# Editing a nanobody against an archaeal phosphopantetheine adenylyltransferase

The starting design is a 116-residue nanobody that sits against its target, an archaeal phosphopantetheine adenylyltransferase, using all three CDR loops and part of its framework. Every structure and outcome here is computed, and none is measured.

Target sequence: MKTKPFNLVAIGGTFDRLHRGHKELLKLAFKIGHRVIIGVTSDKMVARSKGDRAIGSFEERRRRLEEWIEQEGMREVAEYEVVMIDDVYGTAIYDEELEALVVSEETFQRALTINRLRIKRGLKPLIVVVVPMVLAYDGKPISSTRIRRGEIDEEGRPLLKTLS

Starting design: EVQLVESGGGQVETGGSLRLSCQASGSISSIRKMAWFRQRPGKEREFVATIYSADGRTTYGSSVKGRFTISRDNAKSTVYLQMNSLKPEDTAVYYCYAYTSLGISWGQGTQVTVSS

Computed backbone of the complex, before any changes:
């Protein structure tokens, strides 16, 4: 029997265009936790923070995420649950069961704030697991914004428009 | 969606007892756990106690362990907080909290005041 380091691990994001960066975060979370809570931003949160960008609905983003998880056989690796979140902290500042949070280099400072809030709330701080940013062809991070702008695809490869 | 309504708050003398109730309605089958938090004046909400839906397991914040008991009545979709040996430091607004697959739900809060 194989023991993982954590019983409950959290990861959060919008997951609009599931790209290599998201996939590496998710794979790590599933590897280190017996159970993984995936916080997906609500449509209201997206409207407030991301403006008028062409971002899919919560249900579409959740559906595509769950389909990818199933296709990759990751349900056999860990239990998981998708939870709608209305702010960047989600359930992480209230859930006493949580042990670890998986973040990117870009979101690491948010994890520090989460732990400060957890301590103020009488909760144990989370172990923060930081995953390096996945880079595109040009040595810059892959991001959903760059994909939506047509600069790169989900694997970080250049698009024809970008090469011209 | 889950709605939570707290009741049972009030004023009590040091050493006294109160029982808070939190009734859940709406999509109650989605509830994974329910909890109590409290907010003392000028402070952040502080964890008090949790009860898990699946197995009834409970956990407590260190400041209330041994004095407070969380319990549930599934038939009434209600969670209780029995508060014994109350101290002035327990004076706070007590909030019910539900963790669901659709997110977090909070009640409106109920005031507990412990006089010396």
């Amino acid at each position: 029997m194989k023991t993982k380091p954590f019983n409950l691990v959290a990861i959060g994001g919008t997951f609009d265009r599931l790209h290599r960066g998201h996939k590496e975060l998710l794979k790590l979370a599933f590897k280190i936790g017996h159970r993984v809570i995936i916080g997906v931003t609500s449509d209201k949160m997206v409207a407030r923070s991301k403006g008028d960008r062409a971002i899919g609905s919560f249900e579409e983003r959740r559906r595509r995420l769950e389909e990818w998880i199933e296709q990759e056989g990751m349900r056999e690796v860990a239990e998981y649950e998708v939870v709608m979140i209305d702010d960047v902290y989600g359930t992480a500042i209230y859930d006493e069961e949580l042990e670890a949070l998986v973040v990117s280099e870009e979101t690491f400072q948010r994890a520090l704030t989460i732990n400060r809030l957890r301590i103020k709330r009488g909760l144990k701080p989370l172990i923060v697991v930081v995953v390096p940013m996945v880079l595109a062809y040009d040595g810059k991070p892959i991001s959903s914004t760059r994909i939506r702008r047509g600069e790169i695809d989900e694997e970080g490869r250049p698009l024809l428009k970008t090469l011209s | 969606e889950v709605q939570l309504v707290e009741s049972g708050g009030g004023q009590v003398e040091t050493g006294g007892s109160l029982r808070l109730s939190c009734q859940a309605s709406g999509s109650i089958s989605s509830i994974r756990k329910m909890a109590w938090f409290r907010q003392r004046p000028g402070k952040e909400r502080e964890f008090v106690a949790t009860i898990y839906s699946a197995d009834g397991r409970t956990t407590y914040g260190s400041s209330v362990k041994g004095r407070f008991t969380i319990s549930r009545d599934n038939a009434k979709s209600t969670v209780y907080l029995q508060m014994n040996s109350l101290k002035p430091e327990d004076t706070a607004v007590y909030y019910c909290y539900a963790y669901t697959s659709l997110g977090i739900s909070w009640g409106q809060g109920t005031q507990v005041t412990v006089s010396s």

Numbering is sequential along each chain, without an antibody scheme. Binder residues R32, K33, T50, Y52, R57 and T59 meet the target's acidic E81, D95, E96 and E97. Binder F37, Y97, I104 and W106 surround target Y94, while binder Y99 rests against target V83 and T91. Binder E44 and F47 reach the region around target K120, R121 and L123.

Each design is compared with the parent sequence, the best so far, and its edits carry forward only if it improves on that parent.

## Design 1

Problem: I need a binder at least as good as the parent sequence. Does K33S clear that bar?

Solution: No, it is predicted to fall far short. In CDR1, K33 forms salt bridges with target D95 and E96. Serine lacks both the charge and the reach, which may explain why the variant cannot be placed reliably on the target.

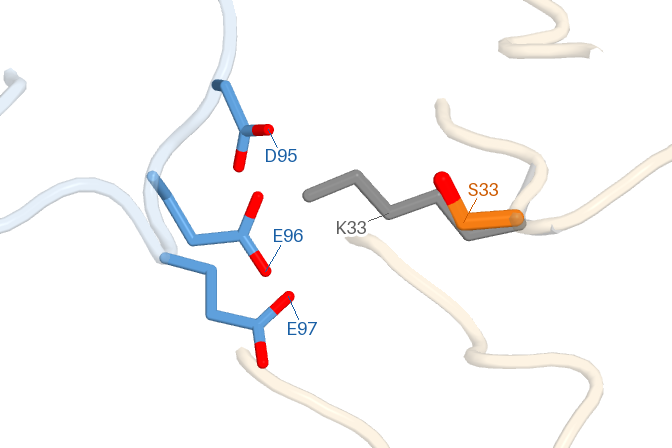
K33S laid onto the parent's pose near target D95, E96 and E97, with the old side chain gray, the new one orange and target residues blue. Dashes in these pictures mark polar contacts in a single prediction; the text goes by what most predictions agree on, which may be fewer bonds.

## Design 2

Problem: Should R57V/I104H be considered an upgrade, a downgrade or a lateral move?

Solution: A predicted downgrade. Valine gives up the CDR2 salt bridge to target E97, and histidine in CDR3 keeps target Y94 but loses T91. Binder Y52 also loses its hydrogen bond to target E96, though binder E46 gains contact with target R121. Either edit could be responsible.

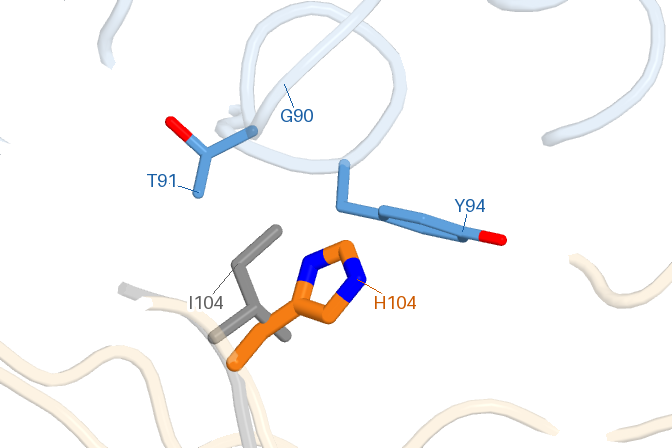
I104H beside target G90, T91 and Y94.

## Design 3

Problem: Which label fits Y99F: beneficial, detrimental or neutral?

Solution: Neutral, as predicted binding goes. Both rings lie against target V83 and T91, suggesting that this CDR3 tyrosine's hydroxyl adds little.

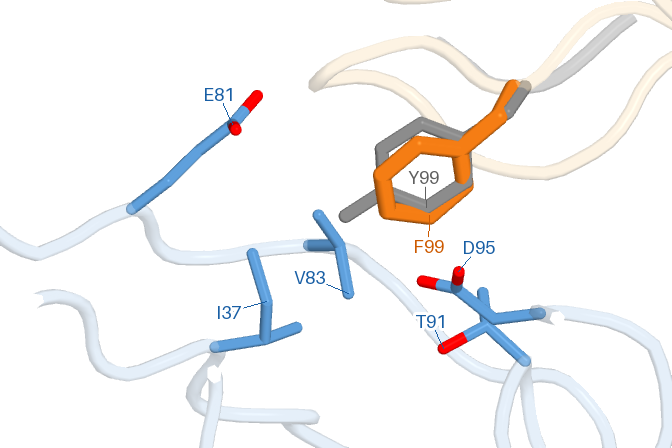
Y99F among target I37, E81, V83, T91 and D95.

## Design 4

Problem: Following S101T, how does the binder compare with the parent sequence?

Solution: It is predicted to bind comparably. The CDR3 serine only grazes the target strand from E81 to M84. Threonine makes a main-chain hydrogen bond with target M84, but the new contact brings no evident advantage.

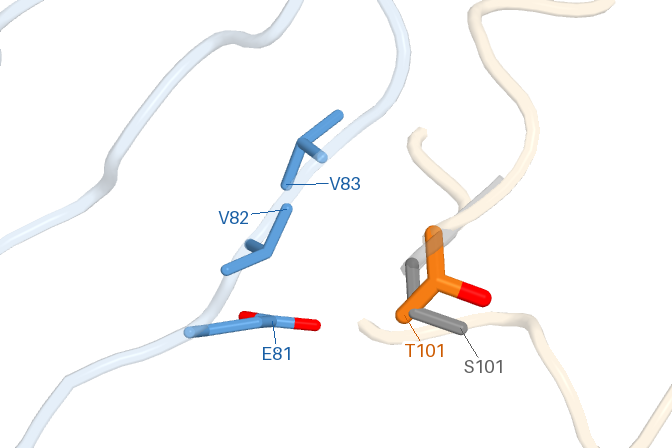
S101T beside target E81, V82 and V83.

## Design 5

Problem: Is I104L a gain or a loss for binding?

Solution: Seemingly neither, as the prediction is a wash. Leucine preserves the CDR3 contacts with target T91 and Y94, plausibly because it matches isoleucine in size and hydrophobicity.

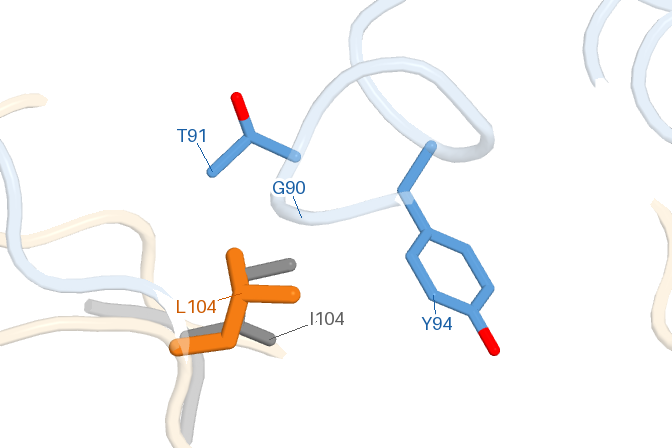
I104L near target G90, T91 and Y94.

## Design 6

Problem: Is K33L/Y97E at least as good as the parent sequence?

Solution: No, it is predicted to fall far short, and no dependable binding arrangement emerges. Leucine cannot form salt bridges with target D95 and E96, while glutamate replaces a ring touching target Y94 with a negative charge near an acidic loop. Losing binder K33 may suffice, given Design 1.

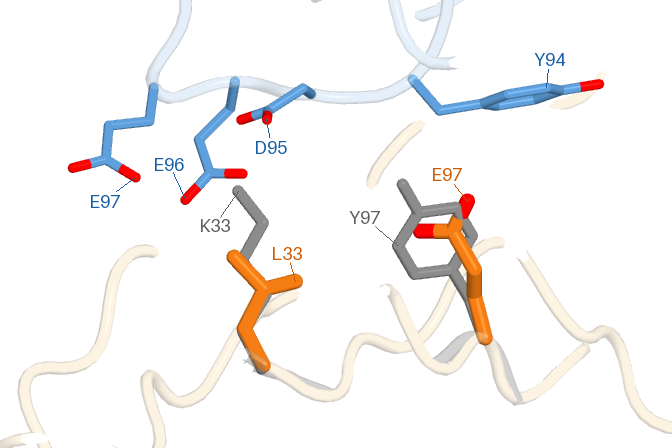
K33L/Y97E laid onto the parent's pose near target Y94, D95, E96 and E97.

## Design 7

Problem: Should Y99Q be considered an upgrade, a downgrade or a lateral move?

Solution: A predicted upgrade, so Y99Q joins the parent sequence. Glutamine keeps contact with target T91 but leaves V83, and binder R32 gains a salt bridge to target E97. A flexible polar side chain may suit the edge of this acidic patch better than either aromatic ring.

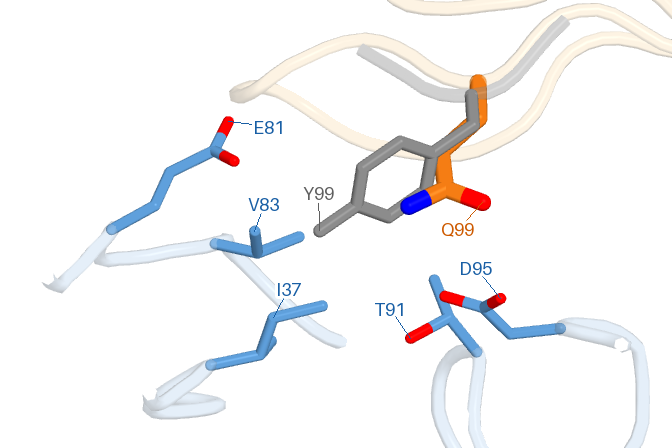
Y99Q among target I37, E81, V83, T91 and D95.

## Design 8

Problem: Is R32A/T59V beneficial, detrimental or neutral?

Solution: Detrimental, by prediction. In the current parent, binder R32 pairs with target E81, D95 and E97, despite lying near the positive target R35. Alanine holds none of these. In CDR2, valine still touches target E96 but lacks threonine's hydrogen-bonding hydroxyl. The two losses cannot be separated.

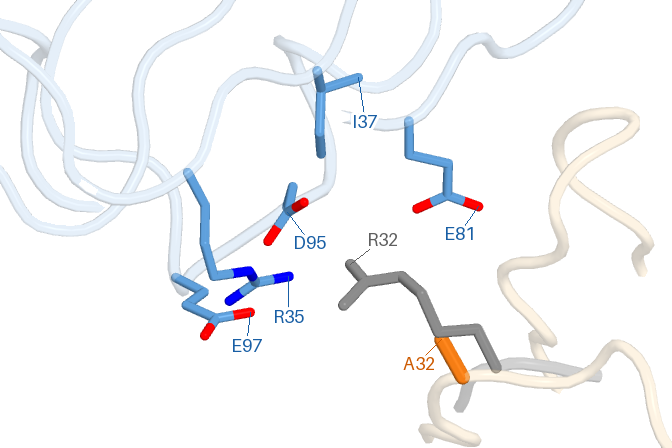
R32A facing target R35, I37, E81, D95 and E97.

## Design 9

Problem: Following Q99T, how does the binder compare with the parent sequence?

Solution: It is predicted to bind worse. Threonine only brushes target T91, and binder R32 loses its bridge to target E97. Polarity alone seems insufficient here, and glutamine's length probably matters.

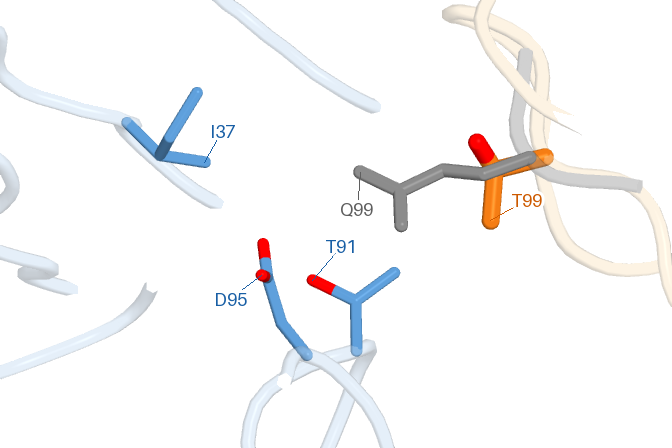
Q99T near target I37, T91 and D95.

## Design 10

Problem: Would you call K33T/I104L a gain or a loss?

Solution: A large predicted loss. Threonine removes the charge that pairs with target D95 and E96, and the binder's placement becomes uncertain. Since I104L alone is neutral in the starting design, K33T is the likelier cause.

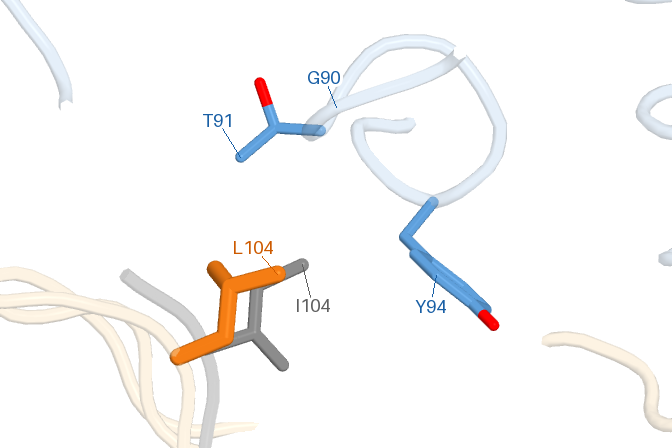
I104L, with the variant laid onto the parent's pose, beside target G90, T91 and Y94.

## Design 11

Problem: I need to match or beat the parent sequence. Does R57E clear that bar?

Solution: No, it is predicted to fall short. Arginine's salt bridge to target E97 disappears, and glutamate finds no lasting partner, presumably because the two acids repel.

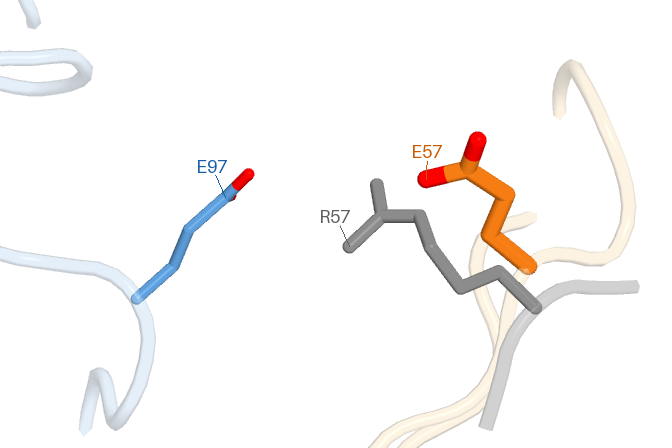
R57E opposite target E97.

## Design 12

Problem: Does K33A/S101R count as an upgrade, a downgrade or a lateral move?

Solution: A large predicted downgrade. In the parent, binder K33 bridges to target D95 and E96, and binder S101 now shares a main-chain hydrogen bond with target M84. The variant has no trustworthy placement, as with every other K33 replacement, which points to the missing lysine.

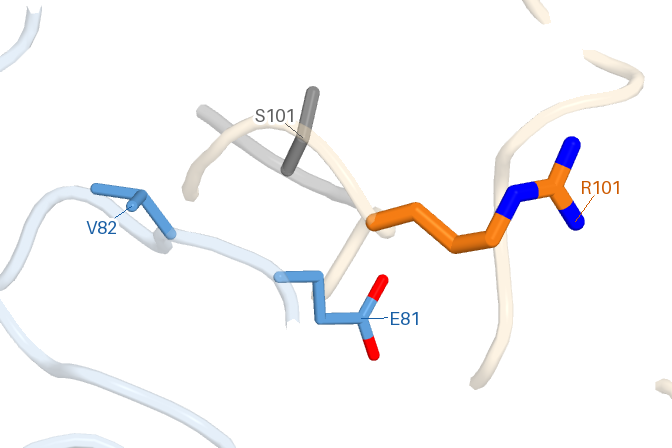
S101R beside target E81 and V82.

## Design 13

Problem: Which label fits Y97L: beneficial, detrimental or neutral?

Solution: The prediction is detrimental. Both residues touch target Y94 from CDR3, so the contacts alone do not explain it. A broad aromatic ring may fit that tyrosine better than leucine does.

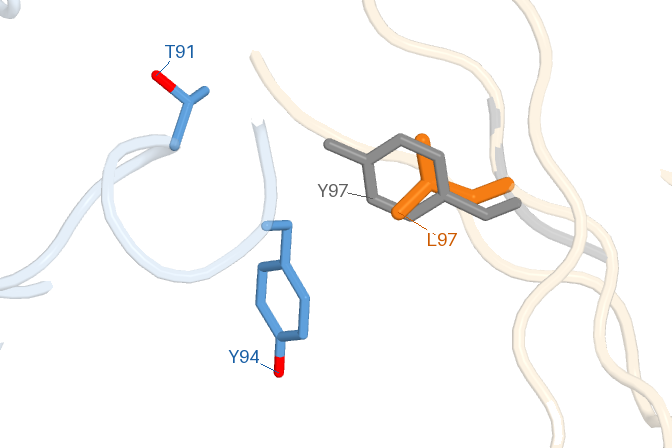
Y97L next to target T91 and Y94.

## Design 14

Problem: After S101G, how does binding compare with that of the parent sequence?

Solution: It is predicted to be weaker. The main-chain hydrogen bond to target M84 gives way to glancing contact, and binder R32 loses its bridge to target E97. Glycine has the atoms for that hydrogen bond, so added flexibility in CDR3 may be the cause.

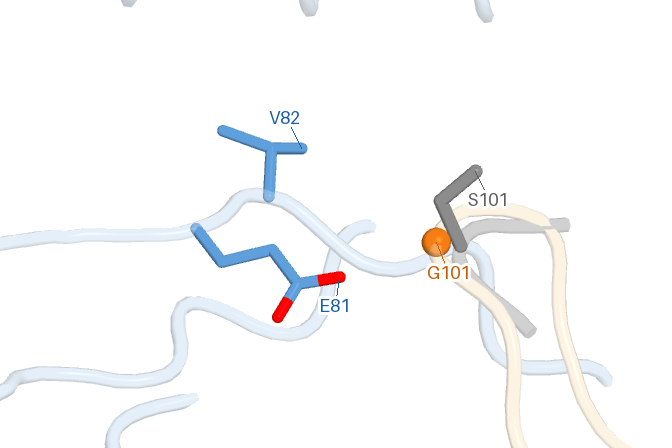
S101G near target E81 and V82.

## Design 15

Problem: Is Y52R/S101R a gain or a loss for binding?

Solution: Seemingly neither, since predicted binding is about level. Binder R52 trades tyrosine's hydrogen bonds to target E96 and E97 for a salt bridge to E97, close to the positive target R35. Binder R101 keeps the bond to target M84 and adds contact with E81. Elsewhere, binder K33 replaces R32 as a partner of target E97, and binder T50 and T59 lose their hydrogen bonds to target E96. Gains and losses may cancel.

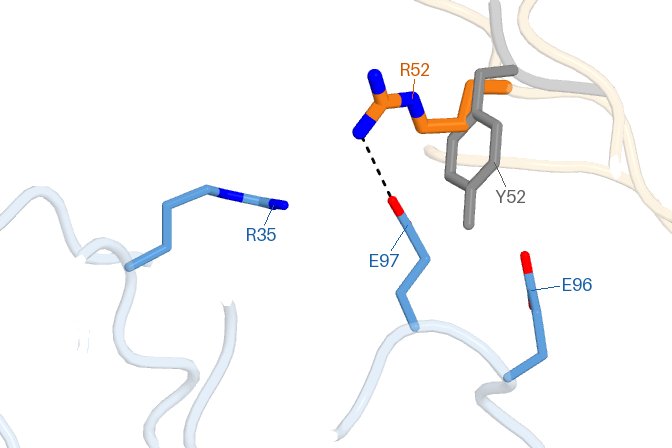
Y52R facing target R35, E96 and E97.

## Design 16

Problem: Is S101P/L102M at least as good as the parent sequence?

Solution: Yes, it is predicted to surpass it, and both edits carry forward. Proline retains the main-chain hydrogen bond to target M84, and methionine settles against M84, which leucine only skims. Binder R32 lies more snugly against target E81 but loses its bridge to E97. Proline may steady CDR3 while methionine improves the hydrophobic fit, but neither edit is tested alone.

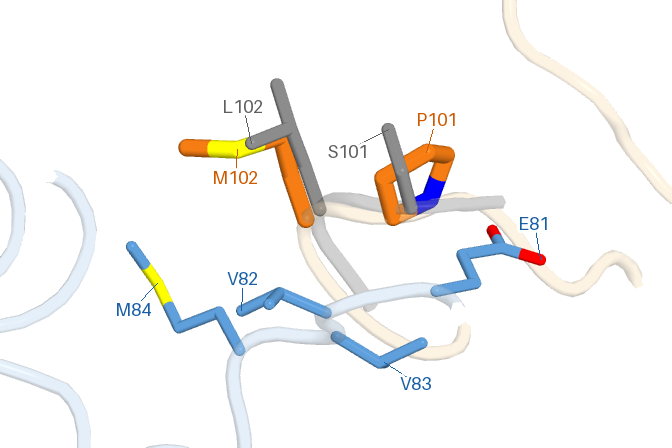
S101P/L102M along target E81, V82, V83 and M84.

## Design 17

Problem: Should R57S be considered an upgrade, a downgrade or a lateral move?

Solution: A predicted downgrade. Serine makes no persistent contact with the target. As the valine and glutamate variants also suggest, arginine's salt bridge to target E97 seems valuable, even with target R35 nearby.

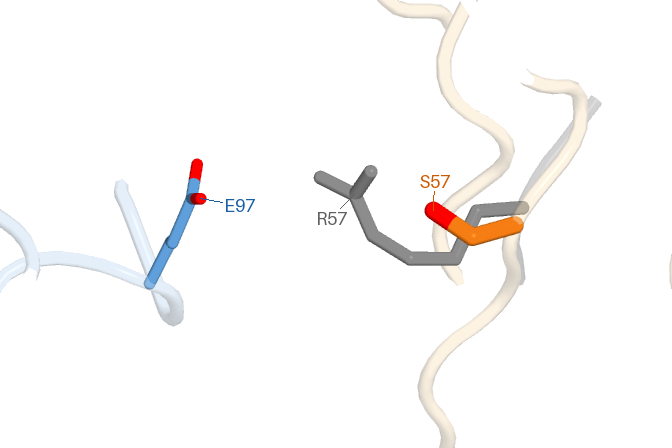
R57S opposite target E97.

## What this target wants

The best design overall is Design 16, which carries Y99Q/S101P/L102M. It is predicted to bind far better than the starting design, with moderate confidence in the modelled interface.

Final sequence: EVQLVESGGGQVETGGSLRLSCQASGSISSIRKMAWFRQRPGKEREFVATIYSADGRTTYGSSVKGRFTISRDNAKSTVYLQMNSLKPEDTAVYYCYAQTPMGISWGQGTQVTVSS

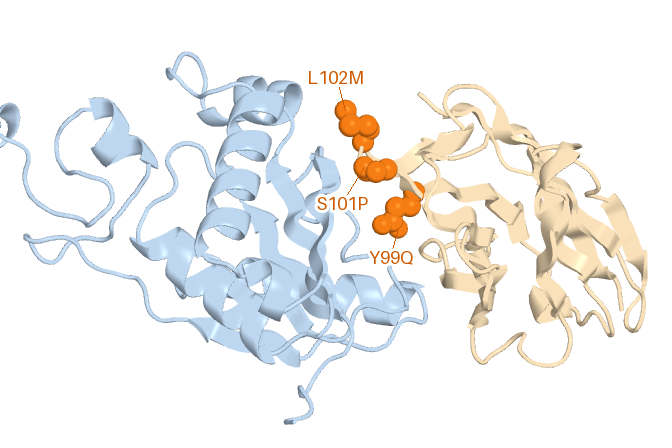
The final complex, with the target pale blue, the binder pale orange and the Y99Q/S101P/L102M side chains as orange spheres.

The predictions favor positive charges and hydrogen-bond donors facing the target's acidic D95, E96 and E97. Binder K33 matters most, R57 also helps, and R32, T50, Y52 and T59 complete the polar network. Around target Y94, they favor an aromatic ring at binder position 97 and isoleucine or leucine at 104. The framework contacts, including binder F37, E44, F47 and W106, remain untested.

In the rest of CDR3, the predictions favor glutamine at 99 against target T91, and proline at 101 together with methionine at 102 against target M84. On the binder, they argue against removing the charge at 33 or 57, combining R32A with T59V, or placing leucine at 97, threonine at 99 or glycine at 101.